# Substitutions in a minibinder against a clan AA aspartic protease

The target was a clan AA aspartic protease from the PVC group.

Target sequence: MIWGVVNARREAVVTLHLRGPDGAEISVDAVVDSGFSGSLTLPAATVTTLGLTRQSGGSAIFADGSSHSFDIFAAEVEWDGNWRTILVSAVGTETLMGMGLLVGHELRIEVVPGGEVEINPLP

Starting binder sequence: RRPELRLEGFPDLEDALEAAQDFLRLEERIPLEVTEEGERSARFVDADGNRWVLMAERDDSGDPPRFDFTLIQIN

All structures and binding outcomes described here are computer predictions, not measurements.

## The binder's first strand and helix

Design 1 combined L5P in the binder's first strand with L26T in its helix, and predicted binding was weaker than for the starting sequence. Neither sequence could be placed reliably on the target, so contacts offered no explanation. The starting sequence remained the template for further substitutions.

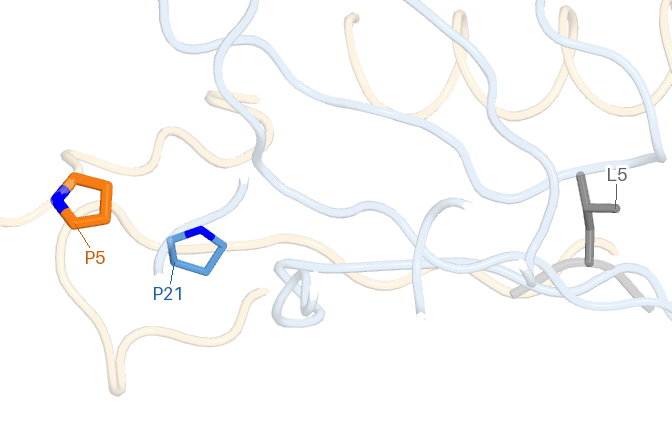
L5P near target P21, with the old binder overlaid on the new pose, the old side chain in gray, the new in orange and target residues in blue. Only one of the repeated predictions is pictured each time, with dashes for its possible hydrogen bonds; the text follows the consensus of the predictions, so the two can differ.

Design 2, with R6Y in the strand and R25Y in the helix, gave a large predicted gain and became the template. The binder now adopted a defined pose. Y6 formed a backbone hydrogen bond with target S59 and laid its ring against target I61. Y25 hydrogen-bonded to target D33 and rested against target D33, G35 and F36. Tyrosine offers both a flat ring and a hydroxyl, which plausibly suited that partly polar, partly aromatic pocket, although the effects of the two substitutions could not be separated.

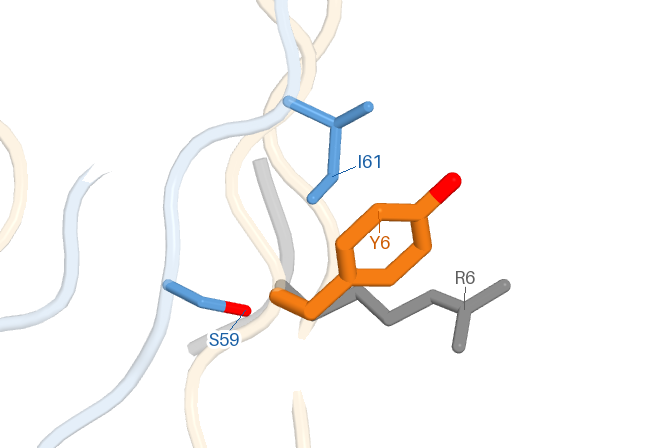
R6Y with target S59 and I61.

R2Y in the N-terminal loop and E8T in the strand left predicted affinity about level in design 3, and neither was kept. R2 had only grazed target I61, and Y2 found no lasting partner. T8 preserved the backbone hydrogen bond from E8 to target G57, an interaction that needs no particular side chain.

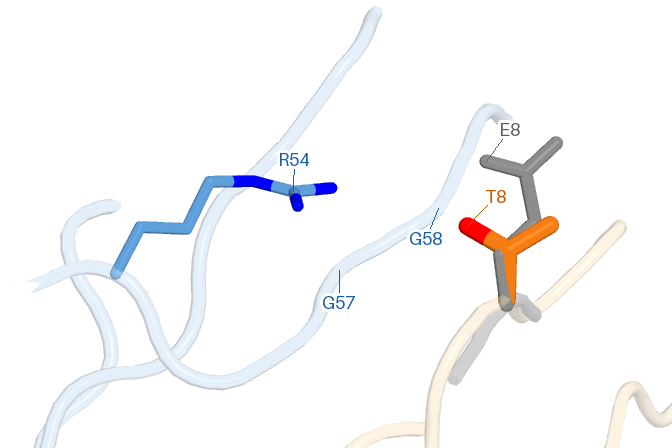
E8T with target R54, G57 and G58.

Design 4 paired E18Q in the helix with R66V in the fifth strand. Predicted binding was essentially unchanged, and the template stood. E18 had brushed target G38, S39 and L87, whereas the amide of Q18 could offer a hydrogen bond, and one formed with target S37. V66 gave up the faint contact of R66 with target Q55, and binder D22 lost its hydrogen bond to target S89. These small changes may have offset one another.

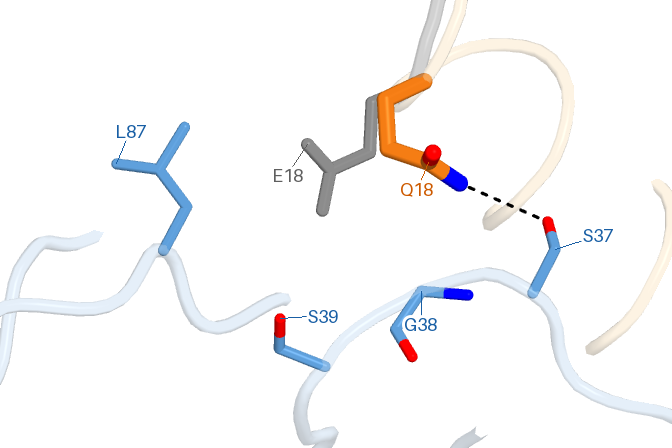
E18Q with target S37, G38, S39 and L87.

## The strand pairing and its surroundings

Predicted affinity fell in design 5, which carried P3F and E4A at the entrance to the first strand, and both were dropped. F3 retained the proline's contact with target F62 and also reached target A60, while A4 kept the backbone hydrogen bond to target I61. Farther away, binder A19 parted from target I72 and binder D22 from target S89. The local contacts did not explain the loss, though the bulkier ring may have shifted the helix.

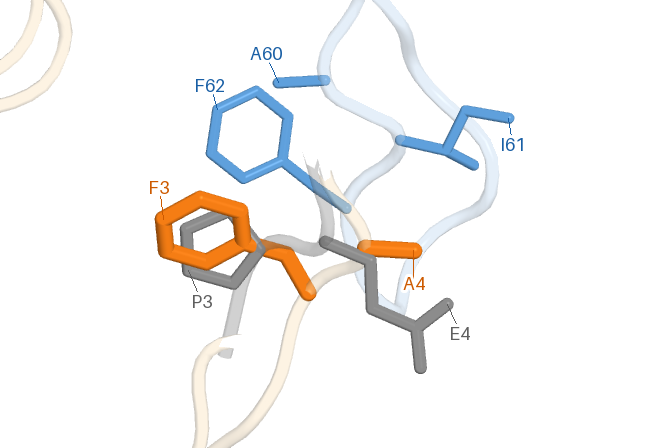
P3F and E4A with target A60, I61 and F62.

F10A, the only substitution in design 6, produced a predicted loss and was not retained. From the first strand, F10 had covered target S56, G57 and I72, but alanine merely skimmed S56. Binder D22 also lost its hydrogen bond to the backbone of target G38, while binder R1 gained contact with target A63. A methyl group was probably too small to cover the surface that the phenyl ring had buried.

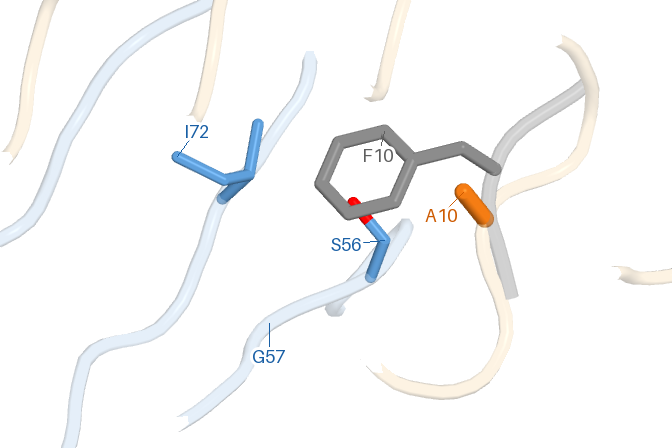
F10A with target S56, G57 and I72.

Design 7 introduced R1A at the N-terminus and F23H in the helix. Its predicted binding was weaker, so the template was unchanged. R1 had lain against target F62, whereas A1 only grazed target A63. The more polar H23 still met target F70 but no longer reached target A60, as F23 had. The binder also lost contacts from Y6 to target I61 and D22 to target S89, and the salt bridge from R29 to target E94. Either substitution could have loosened the fit.

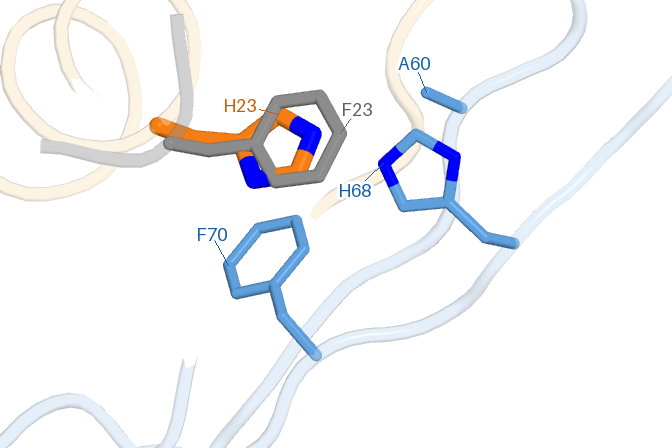
F23H with target A60, H68 and F70.

With Q21L in the helix and S41R in the third strand, design 8 showed a predicted loss and was set aside. Q21 had been in marginal contact with target S37, which leucine did not maintain, and position 41 stayed clear of the target with either side chain. Binder A19 and D22 again separated from target I72 and S89, so any effect was probably indirect.

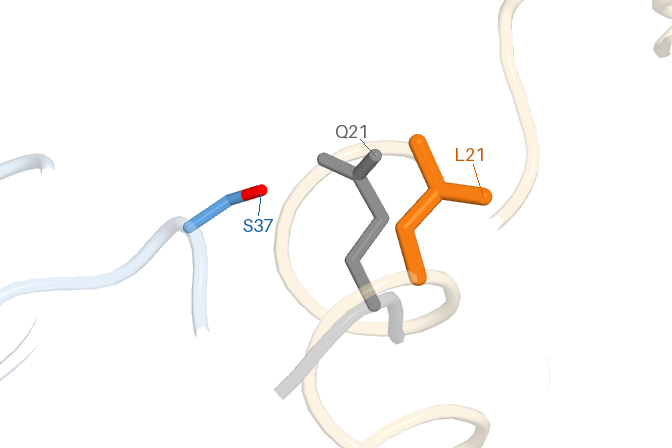
Q21L with target S37.

Predicted affinity fell sharply for design 9, which combined L5F in the strand with Y25S in the helix, and it was discarded. No dependable pose remained. L5 had sat against target A60, where phenylalanine may have been too bulky. Serine kept a hydroxyl but lacked the reach and ring with which Y25 had engaged target D33, G35 and F36. Either change might have been responsible.

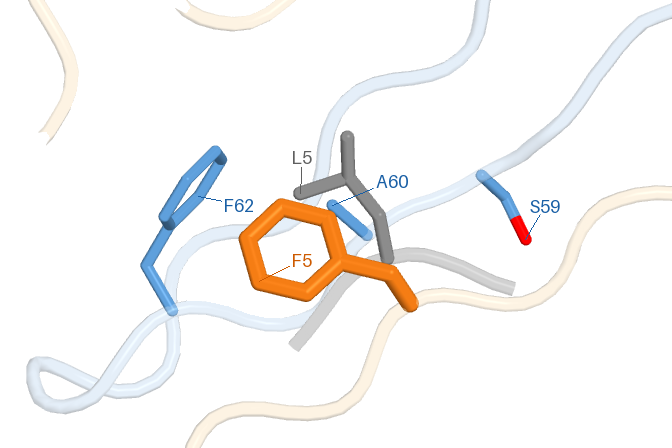
L5F with target S59, A60 and F62.

Design 10 carried P3E alone, weakened predicted binding and was not kept. Glutamate in this loop position still contacted target F62, as proline had, but binder Y6 lost target I61 and binder D22 lost target S89. A charged carboxylate may have been a poor neighbor for the aromatic ring of F62.

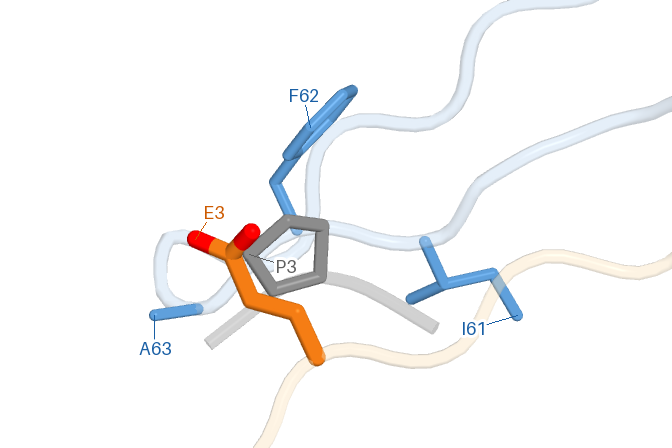
P3E with target I61, F62 and A63.

## The helix face and the target's aromatic patch

Y6T in the strand and E27W in the helix gave a predicted loss in design 11, leaving the template in place. T6 preserved the backbone pairing with target S59 and added hydrogen bonding to that residue, but gave up the tyrosine's contact with target I61. E27 had touched target V91 and hydrogen-bonded to the backbone of target G92, whereas W27 lay against target H68 and V91. Binder A19 and D22 also lost target I72 and S89. The added polar bonding apparently did not make up for the lost contacts.

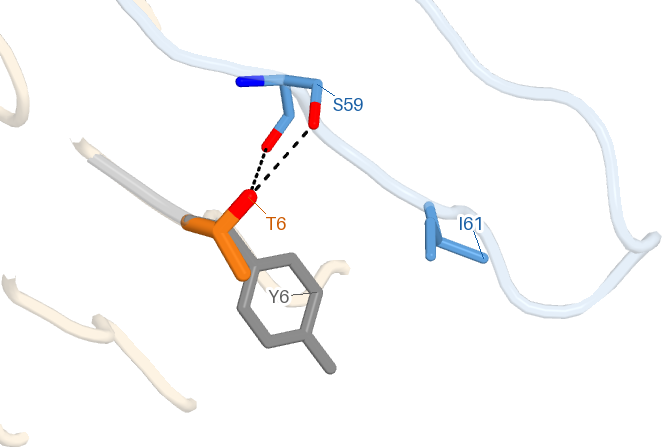
Y6T with target S59 and I61.

Design 12 paired E27W with the neighboring E28D. Predicted affinity held roughly steady, and neither substitution was adopted. W27 exchanged the glutamate's contacts with target V91 and G92 for target F62 and H68, while the shorter D28 lost the contact of E28 with target F62. Binder P3 gained target A60, binder F23 gained target V91, and binder D22 lost target S89. That tryptophan was tolerated here suggested, without proving, that Y6T had contributed to the previous loss.

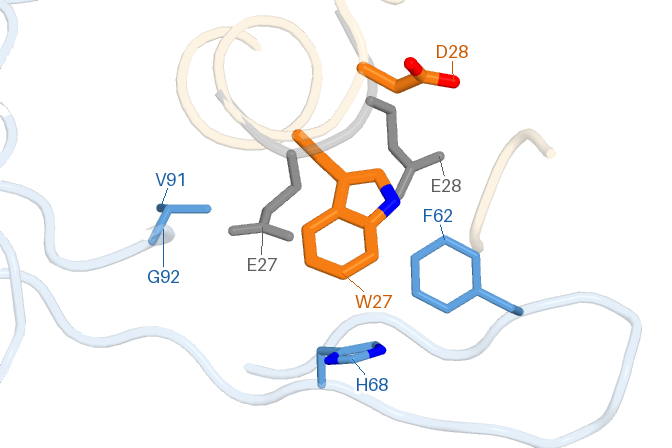
E27W and E28D with target F62, H68, V91 and G92.

Predicted binding was stronger in design 13, with the helix substitutions F23V and E27F, and this became the template. V23 kept contact with target F70 but released target A60. F27 gave up the glutamate's hydrogen bond to target G92 and settled among target F62, H68, F70 and V91, a largely aromatic patch suited to a nonpolar ring. Binder E8 gained target G58 and binder L24 gained target F62. Shrinking position 23 may have made room for the ring one turn along, though neither change was tested alone. The hydrogen bond from binder D22 to target S89 disappeared here too, so it was evidently dispensable.

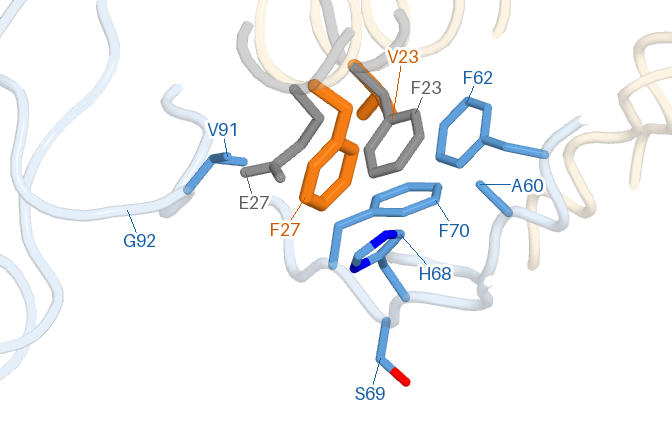
F23V and E27F with target A60, F62, H68, F70 and V91.

## The helix and the target loop around F36

Design 14, carrying Y6R in the strand and Y25K in the helix, suffered a large predicted loss and was dropped. The binder could no longer be placed with confidence. Y6 had engaged target S59 and I61, and Y25 had engaged target D33, G35 and F36. Lysine could in principle pair with D33, but flexible, charged side chains apparently could not replace the two rings.

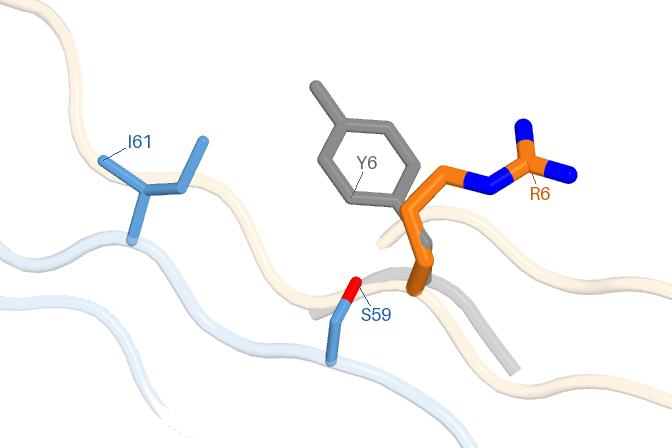
Y6R with target S59 and I61.

F10N in the strand and D22H in the helix made predicted binding much weaker in design 15, and neither was carried forward. The defined pose was lost. Asparagine offered little nonpolar surface for target S56 and I72, which F10 had covered, consistent with the earlier result for alanine. D22 had rested against target F36 and hydrogen-bonded to the backbone of target G38, a site that a larger imidazole may not have fitted. The share of each substitution was unresolved.

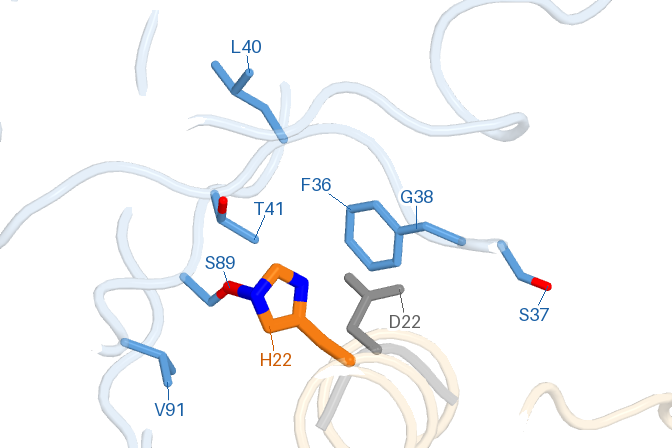
D22H with target F36, S37, G38, T41 and S89.

In design 16, the helix substitutions V23W and L26F lowered predicted affinity steeply, and the template was retained. W23 added target A60 and F62 to the valine's contact with F70, and F26 added target L96 to the leucine's contacts with target F36, T41 and V91. Binder E18 also gained target G38. However, binder F27 lost target F70, L24 lost target F62, and R66 lost a hydrogen bond to the backbone of target Q55. The enlarged side chains probably crowded the interface despite touching more of it.

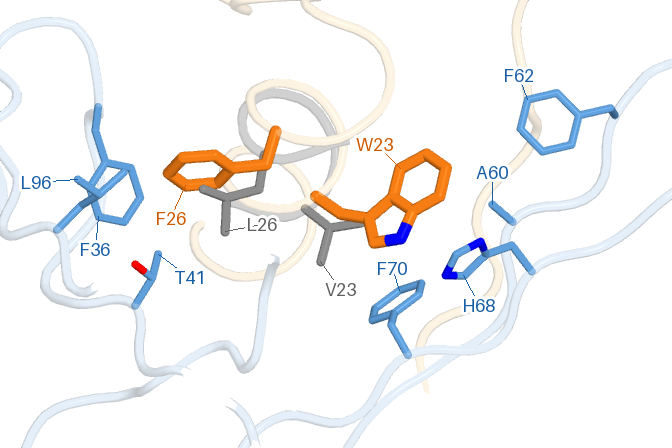
V23W and L26F with target F36, T41, A60, F62, F70 and L96.

A large predicted loss followed L24F and Y25R, adjacent helix substitutions in design 17, which was also discarded. No reliable pose survived. L24 had contacted target F62, where a ring may have been too large, and arginine removed the aromatic side chain that had met target D33, G35 and F36. Every design lacking Y25 had failed to settle on the target, which pointed to this tyrosine as an anchor, although it was never changed alone.

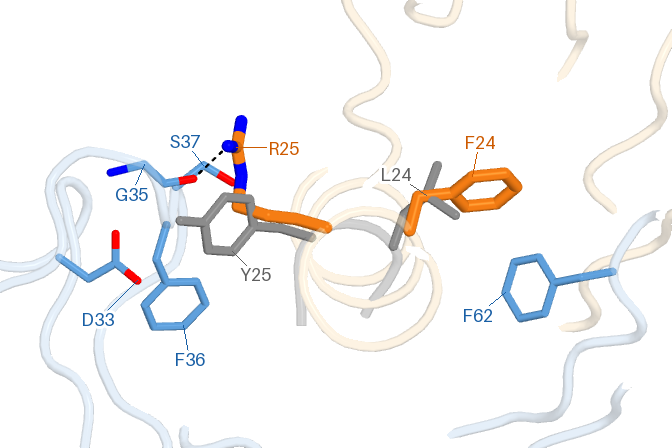
L24F and Y25R with target D33, G35, F36 and F62.

## The N-terminal loop

Predicted affinity rose with P3T alone in design 18, which became the template. T3 contacted target F62 just as proline had, while binder R1 gained target A63 and binder L24 lost target F62. These contacts did not clearly explain the gain. A small, uncharged residue that frees the backbone from the proline ring may have eased entry into the strand, whereas the designs with bulky phenylalanine or charged glutamate here had fared worse.

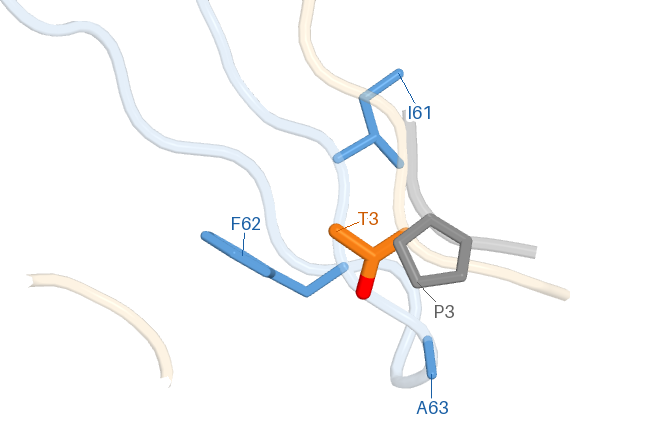
P3T with target I61, F62 and A63.

## The interface as a whole

Design 18 was the best overall. It carried P3T, R6Y, F23V, R25Y and E27F, had a confidently modelled interface, and was predicted to bind far more strongly than the starting sequence.

Final binder sequence: RRTELYLEGFPDLEDALEAAQDVLYLFERIPLEVTEEGERSARFVDADGNRWVLMAERDDSGDPPRFDFTLIQIN

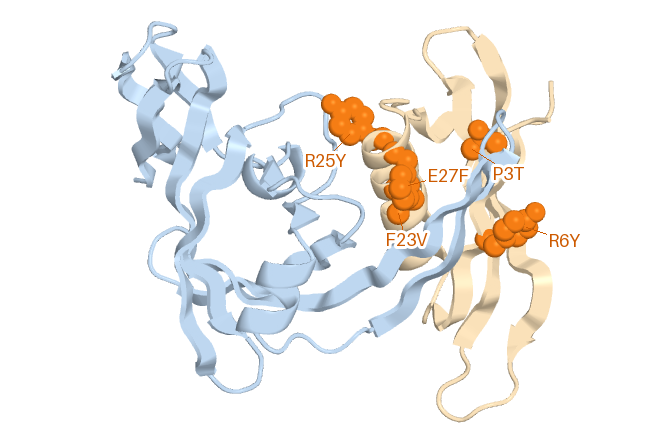
The final complex, with the target in pale blue, the binder in pale orange and side chains that differ from the start as orange spheres.

The predictions favored a binder that paired a strand with the target and set a helix beside it. Binder positions 4, 6 and 8 supplied backbone hydrogen bonds to target I61, S59 and G57, and these persisted through changes of side chain. The favored strand had leucine at 5 against target A60, tyrosine at 6 over target I61 and phenylalanine at 10 over target I72, preceded by a small, neutral threonine at 3 beside target F62.

On the helix, the predictions favored tyrosine at 25 for target D33, G35 and F36, and phenylalanine at 27 for target F62, H68, F70 and V91. Compact aliphatic residues accompanied these rings, with valine at 23 against target F70 and leucine at 26 against target F36, T41 and V91. Binder D22 and R29 provided polar links to target G38 and E94.

The predictions argued against replacing the rings at binder positions 6, 10 and 25 with small or charged residues, placing glutamate at 3, or enlarging 23 and 26 together. Most of these preferences came from paired substitutions, and only positions 3 and 10 were varied alone.